Side-chain substitutions in a nanobody designed against ribosomal protein bL21

The target was the bacterial large ribosomal subunit protein bL21.

Target sequence: MYAVIKTGGKQYRVAAGEKLKVEQLAGEVGAAVTIGDVLLVSDGEALRVGAPRVTGASVTATVLAHGRGDKIGIFKMRRRKHYRKNQGHRQNYTELRIDSING

Starting nanobody, numbered sequentially rather than by an antibody scheme: EVQLVESGGGLVQPGGSLRLSCAASGFTEDDSFMSWVRQAPGKGLEWIGRIFSSGRTNYNPSLKSLVTISRDNSKNTLYLQMNSLRAEDTATYYCARLLVDRRDPDGVQMIWGQGTTVTVSS

This is the structural model for those sequences.
Amino acid sequence: MYAVIKTGGKQYRVAAGEKLKVEQLAGEVGAAVTIGDVLLVSDGEALRVGAPRVTGASVTATVLAHGRGDKIGIFKMRRRKHYRKNQGHRQNYTELRIDSING
Amino acid sequence: EVQLVESGGGLVQPGGSLRLSCAASGFTEDDSFMSWVRQAPGKGLEWIGRIFSSGRTNYNPSLKSLVTISRDNSKNTLYLQMNSLRAEDTATYYCARLLVDRRDPDGVQMIWGQGTTVTVSS
Repeated sequence: MYAVIKTGGKQYRVAAGEKLKVEQLAGEVGAAVTIGDVLLVSDGEALRVGAPRVTGASVTATVLAHGRGDKIGIFKMRRRKHYRKNQGHRQNYTELRIDSING
Repeated sequence: EVQLVESGGGLVQPGGSLRLSCAASGFTEDDSFMSWVRQAPGKGLEWIGRIFSSGRTNYNPSLKSLVTISRDNSKNTLYLQMNSLRAEDTATYYCARLLVDRRDPDGVQMIWGQGTTVTVSS
């Protein structure tokens, strides 16, 4: 069983017990978060699809950590140069553990 | 850049058959699937079935005997064959696709077509 959720302008496939990093969310480490923007629920042979949201569905998760994208390797030389900026694209994230897919 | 375009809708008599097509901008070998969904006038969405990149299908049990989903990889086209059509099968039919986001291994993208309308009327 899994769901597709939308948060922070991005979509994620989630299942209970999984950890993932999403766009930064409010909440203290250890707090529960409920995500109501569920776009799809796959449950065995059954599939429920929302347009845009699956009515009555939600995902409950626990905040595990907050952080920023991997720029911690400050001693890493960027040899492959292109037009993209290298310092301004670190993104704040929240790591979640998915506790349940409800609805 | 990924697009889905449904076609093949129209007016069909009760008891008739119809095959809908969904042209896609390429199939992938990832865990993604494509799905058919319909919405009757004034009703919510009803899932019809899905086909995985492997070719495996599963269907809404209430519709399983009436529909067959297939794909033609050489044409990047998904098909929905419908048989023994009834007036309650009148709806807008959509294809949808779930893709893995290459920039984020946990990320996905749900893509919808614009729909094609089927009217079953005597």

Every structure and every effect on binding described here was computed, not measured.

The first step was p.Gln109Ser, in the binder's CDR3. Honestly, the mutant looked like a big step backward from the starting design in the prediction. Gln109 had only grazed the target's Gln11, yet with serine the nanobody could not be placed on the target with confidence. So slight a contact did not explain so large a loss. The starting design remained the baseline.

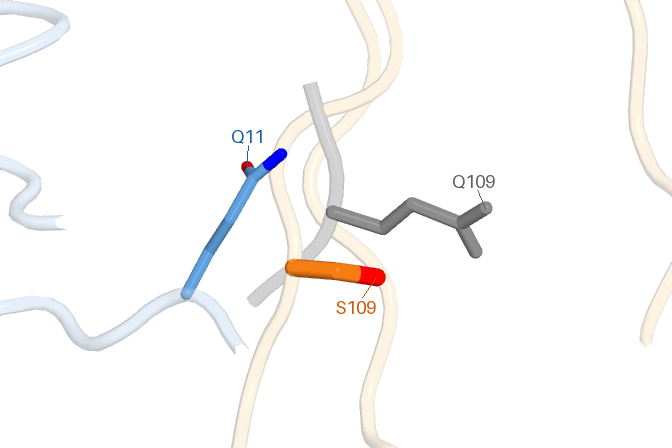
Close-up of p.Gln109Ser with target Gln11, showing the old side chain in gray, the new one in orange and the target in blue. Here and below, any dashes link polar atoms that lie close in one sampled model; the text goes by what most predictions agree on, which may be fewer bonds.

Next came p.Val100Glu, also in CDR3, and this variant's predicted engagement with the target faded. Val100 had made only glancing contact with the target's Arg13, and the glutamate variant had no reliable binding mode. An acid near an arginine might suggest a salt bridge, but nothing here supported one, and the contacts left the cause of the loss open. Valine stayed.

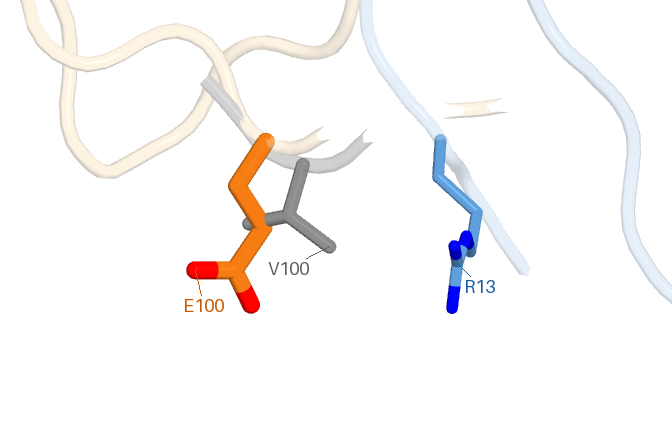
The p.Val100Glu substitution, shown with target Arg13.

Going by the model, p.Met110Val in CDR3 likely diminished binding a great deal. Met110 had rested against the target's Leu40 while its backbone hydrogen-bonded to target Gln11. With valine, no convincing complex emerged. Valine is hydrophobic too, but it is shorter and branches right beside the backbone, so it may have been unable to reach Leu40. The substitution was dropped.

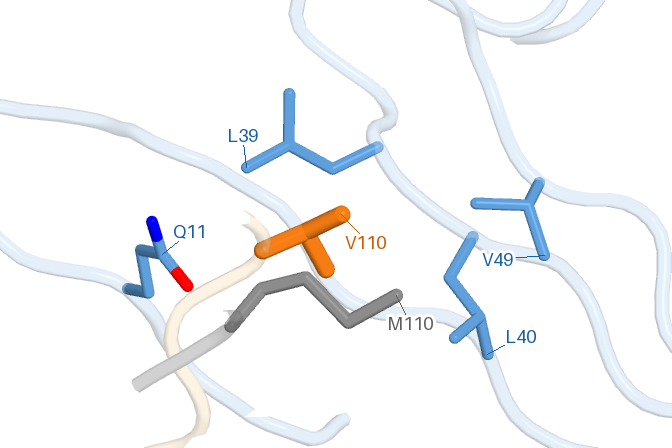
The p.Met110Val substitution among target Gln11, Leu39, Leu40 and Val49.

A note on p.Asn58Asp, in CDR2: it sharply weakened predicted affinity for the target. Asn58 had lain against the target's Glu45 and hydrogen-bonded to it, whereas the aspartate variant could not be positioned with any certainty. Aspartate has nearly the same shape but replaces a hydrogen-bond donor with a negative charge, which the glutamate probably repelled. The baseline was still the starting design.

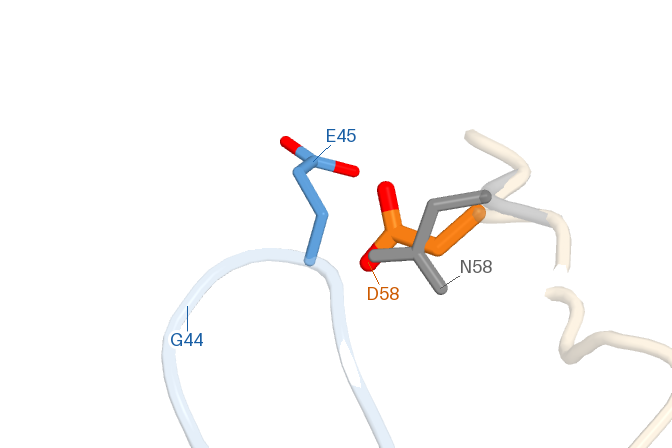
The p.Asn58Asp variant laid onto the baseline's pose, with target Gly44 and Glu45.

Back in CDR3, p.Asp106Gln rendered the binder far more potent at binding the target, as modelled. Asp106 had offered only a backbone-to-backbone hydrogen bond with target Arg13. Glutamine kept that bond, added hydrogen bonds to the target's Glu18 and the backbone of its Lys19, and settled against its Leu20. Elsewhere, the binder's framework Val37 lost contact with target Val49. The likely explanation was that a longer, neutral amide could reach this strand and donate hydrogen bonds, while an acid was a poor neighbor for Glu18. This variant became the baseline.

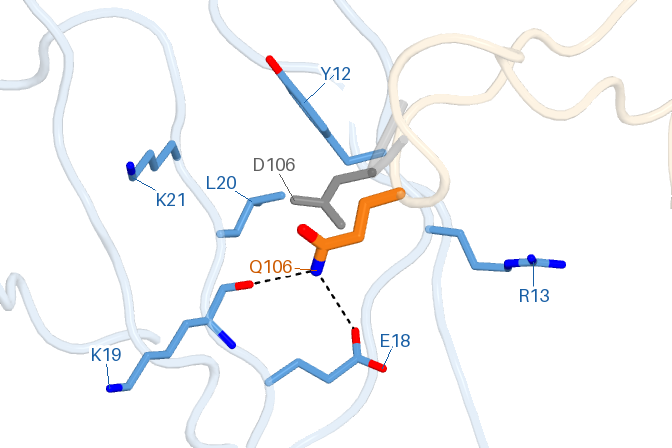
The p.Asp106Gln substitution with target Tyr12, Arg13, Glu18, Lys19, Leu20 and Lys21.

For p.Met110Leu, made in CDR3 of that new baseline, the computed affinity improved. Leucine made the same contacts as methionine, with a backbone hydrogen bond to target Gln11 and a side chain against target Leu40, so the contacts alone did not account for the gain. Leucine reaches further than valine and is less flexible than methionine, which may have given a snugger fit. It was carried forward alongside Gln106.

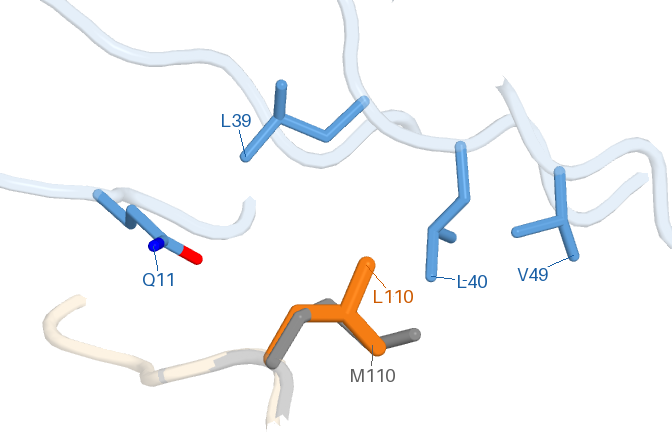
The p.Met110Leu substitution among target Gln11, Leu39, Leu40 and Val49.

The following step was p.Asn58Thr in CDR2, and frankly the prediction looked like a wash. Threonine still leaned on target Glu45, but its hydrogen bond went to that residue's backbone, and the binder's Arg50 picked up a bond to the same backbone. Taken with the aspartate result, this suggested that a neutral hydrogen-bond donor suited the position and that its exact shape mattered less. The baseline kept Asn58.

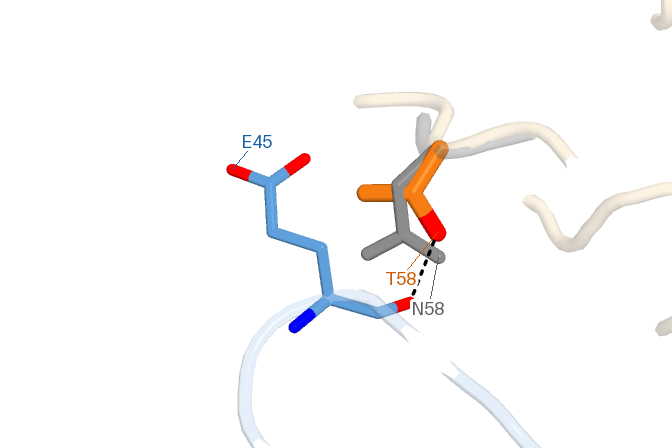
The p.Asn58Thr substitution beside target Glu45.

With p.Gly107Arg in CDR3, the nanobody's modelled engagement with the target intensified. Glycine had scarcely brushed target Gln11, while arginine lay against the target's Lys10 and Tyr12. That brought two positive charges close together, but the added packing apparently outweighed any repulsion from Lys10. Arginine has a long hydrocarbon stem that can cover surface a glycine leaves bare. Arg107 joined Gln106 and Leu110 in the baseline.

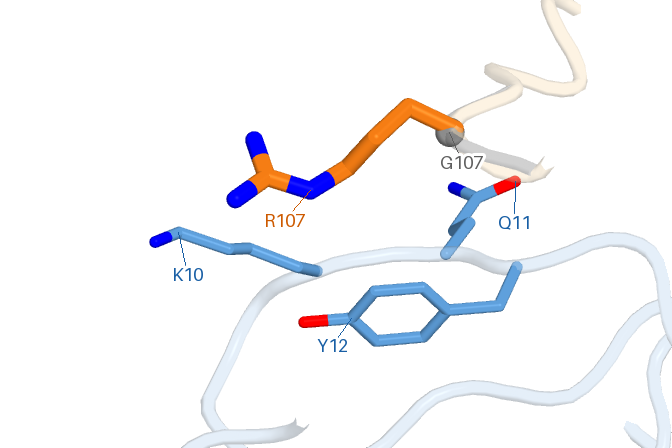
The p.Gly107Arg substitution with target Lys10, Gln11 and Tyr12.

From what the model said, p.Arg103Tyr likely had no real effect on binding. Neither residue made lasting contact with the target from this part of CDR3, which was presumably why trading a charge for an aromatic ring mattered so little. Arg103 was retained.

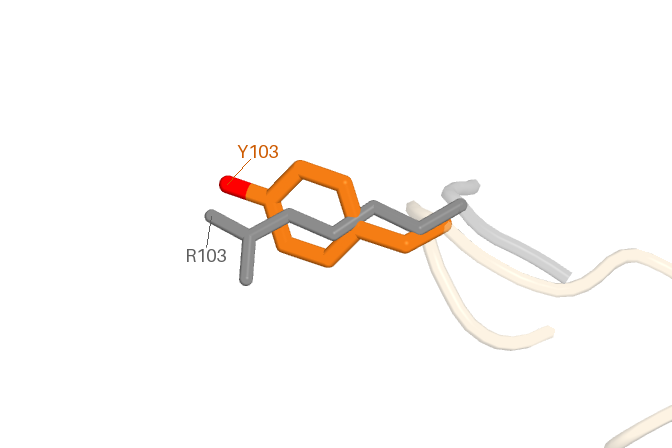
The p.Arg103Tyr substitution, with no target residue near enough to be drawn.

As for p.Phe33Tyr in CDR1, it greatly weakened the expected affinity. Phe33 had sat against target Leu47, and tyrosine exchanged that contact for a hydrogen bond to target Tyr2. The losses spread: binder Arg50 no longer rested on target Leu47, binder Asn58 no longer rested on target Glu45, and the backbone of binder Pro105 lost a hydrogen bond to target Arg13. Accommodating the extra hydroxyl may have shifted the whole nanobody, at a cost the new bond could not repay. Phenylalanine stayed.

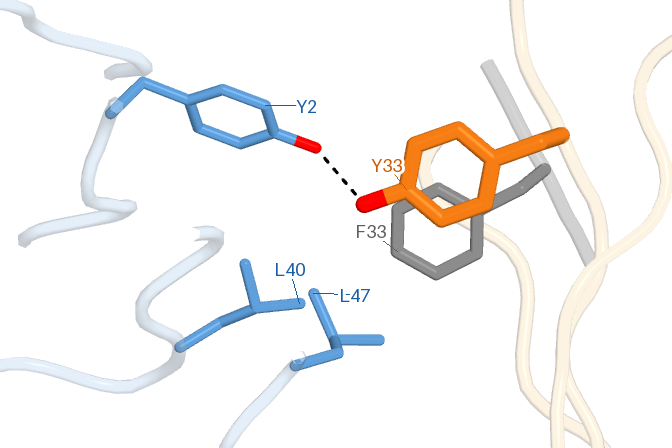
The p.Phe33Tyr substitution with target Tyr2, Leu40 and Leu47.

In CDR3, p.Gln106His left the binder about as potent as the baseline in predicted binding. Histidine preserved the backbone pairing with target Arg13, the hydrogen bond to target Glu18 and the contact with target Leu20, but lacked the bond to the backbone of target Lys19. That last bond therefore seemed dispensable, and reaching Glu18 and Leu20 was more likely what set both residues apart from aspartate. Gln106 was kept.

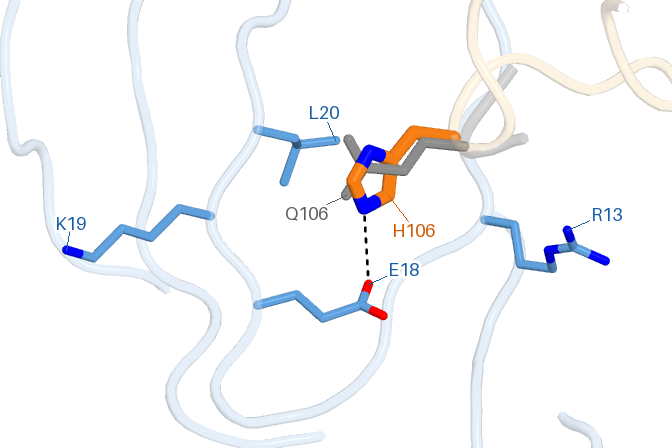
The p.Gln106His substitution with target Arg13, Glu18, Lys19 and Leu20.

For the p.Val108Gln variant, also in CDR3, computed affinity declined steeply. Val108 had nestled among the target's Val4, Gln11, Tyr12 and Arg13, pairing backbone to backbone with Gln11. Glutamine yielded no trustworthy arrangement of the two proteins. Valine is compact, nonpolar and favors an extended backbone, so a longer polar residue probably upset both the packing and the pairing with this strand. The baseline did not change.

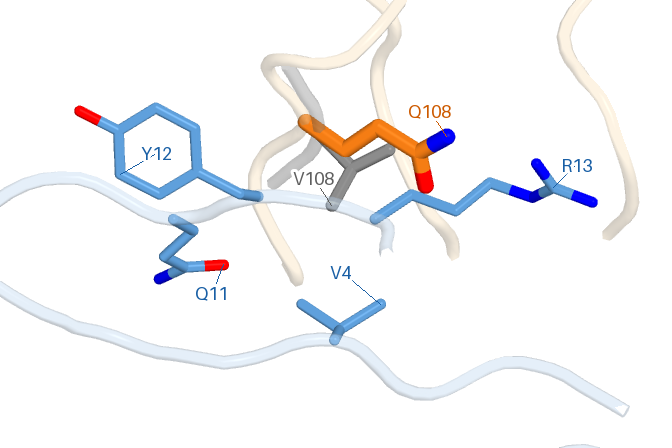
The p.Val108Gln substitution among target Val4, Gln11, Tyr12 and Arg13.

Then came p.Leu110Ser in CDR3, which honestly looked like a major setback for predicted binding. Serine still hydrogen-bonded to target Gln11, but leucine's contact with target Leu40 was gone. Binder Arg50 also came away from target Leu47, and target Arg13 lost both its bond to the binder's Pro105 backbone and its contact with the binder's Val108. Together with the valine and methionine results, this pointed to a need for a hydrophobic side chain long enough to meet Leu40. Leu110 stayed.

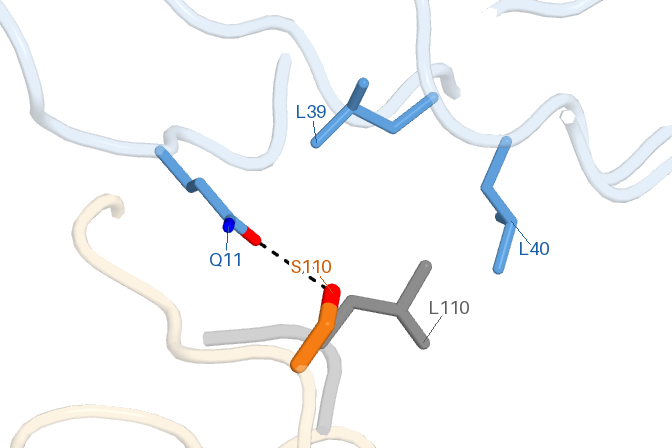
The p.Leu110Ser substitution with target Gln11, Leu39 and Leu40.

The p.Pro105Glu variant's engagement with the target was predicted to remain steady. This CDR3 position hydrogen-bonded to target Arg13 through its backbone both before and after, and the glutamate formed no salt bridge. A contact made by the main chain plausibly left some freedom in the side chain. The substitution was not carried forward.

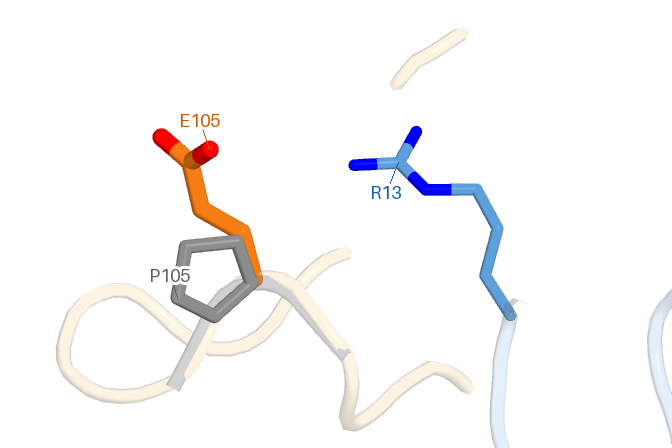
The p.Pro105Glu substitution beside target Arg13.

According to the model, p.Arg107Ile in CDR3 likely made little difference to binding. Isoleucine kept the contact with target Tyr12 and gave up both the packing against target Lys10 and the like-charge pairing with it. Those changes may have cancelled out. Covering Tyr12, which glycine had not done, seemed to matter more than carrying a charge. Arg107 remained in the baseline.

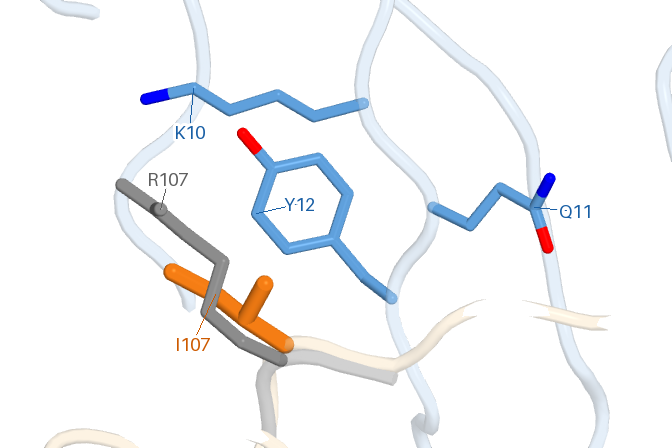
The p.Arg107Ile substitution with target Lys10, Gln11 and Tyr12.

Regarding p.Gln109Leu in CDR3, it left predicted affinity about where it was. Like glutamine, leucine only skimmed target Gln11. Since leucine was tolerated and serine, on an earlier baseline, was not, side-chain bulk may have helped the loop hold its shape, although the contacts could not show this. Gln109 was retained.

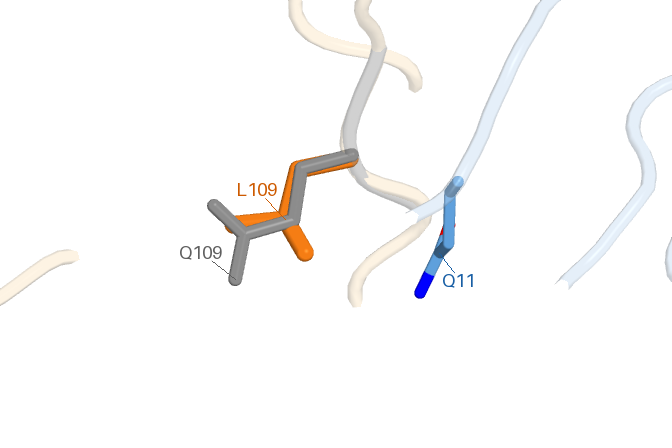
The p.Gln109Leu substitution beside target Gln11.

The best design of the series carried p.Asp106Gln, p.Gly107Arg and p.Met110Leu. Its interface was modelled with confidence, and its predicted binding was far better than that of the starting design.

Final sequence: EVQLVESGGGLVQPGGSLRLSCAASGFTEDDSFMSWVRQAPGKGLEWIGRIFSSGRTNYNPSLKSLVTISRDNSKNTLYLQMNSLRAEDTATYYCARLLVDRRDPQRVQLIWGQGTTVTVSS

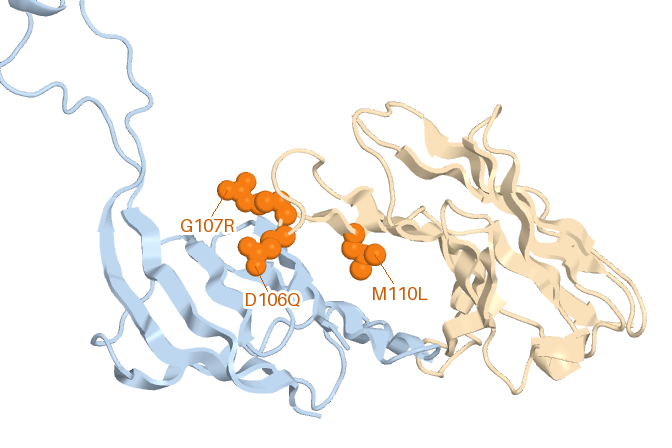
The whole final complex, with the target in pale blue, the binder in pale orange and the side chains that differ from the start as orange spheres.

Overall, the predictions favored a binder that laid CDR3 along the target strand from Lys10 to Arg13, secured by backbone hydrogen bonds and well-fitted side chains. Binder position 106 did best with glutamine or histidine, donors able to reach target Glu18 and Leu20. Position 107 benefited from a side chain that covered target Tyr12, whether arginine or isoleucine. Position 108 favored compact, nonpolar valine, and position 110 favored leucine against target Leu40. Position 109 appeared to need some bulk despite its slight contact, while 103 and 105 tolerated the substitutions tried.

On the target's stretch from Ser42 to Ala51, the favored binder had Phe33 against target Leu47 and a neutral asparagine or threonine at 58 beside target Glu45. The binder's Leu45, Trp47, Arg50 and Trp112 also met this stretch, and its Leu98 met target Val4, but none of these was varied. The predictions argued against acids at binder positions 58, 100 and 106, tyrosine at 33, glycine at 107, glutamine at 108, serine at 109, and short side chains at 110.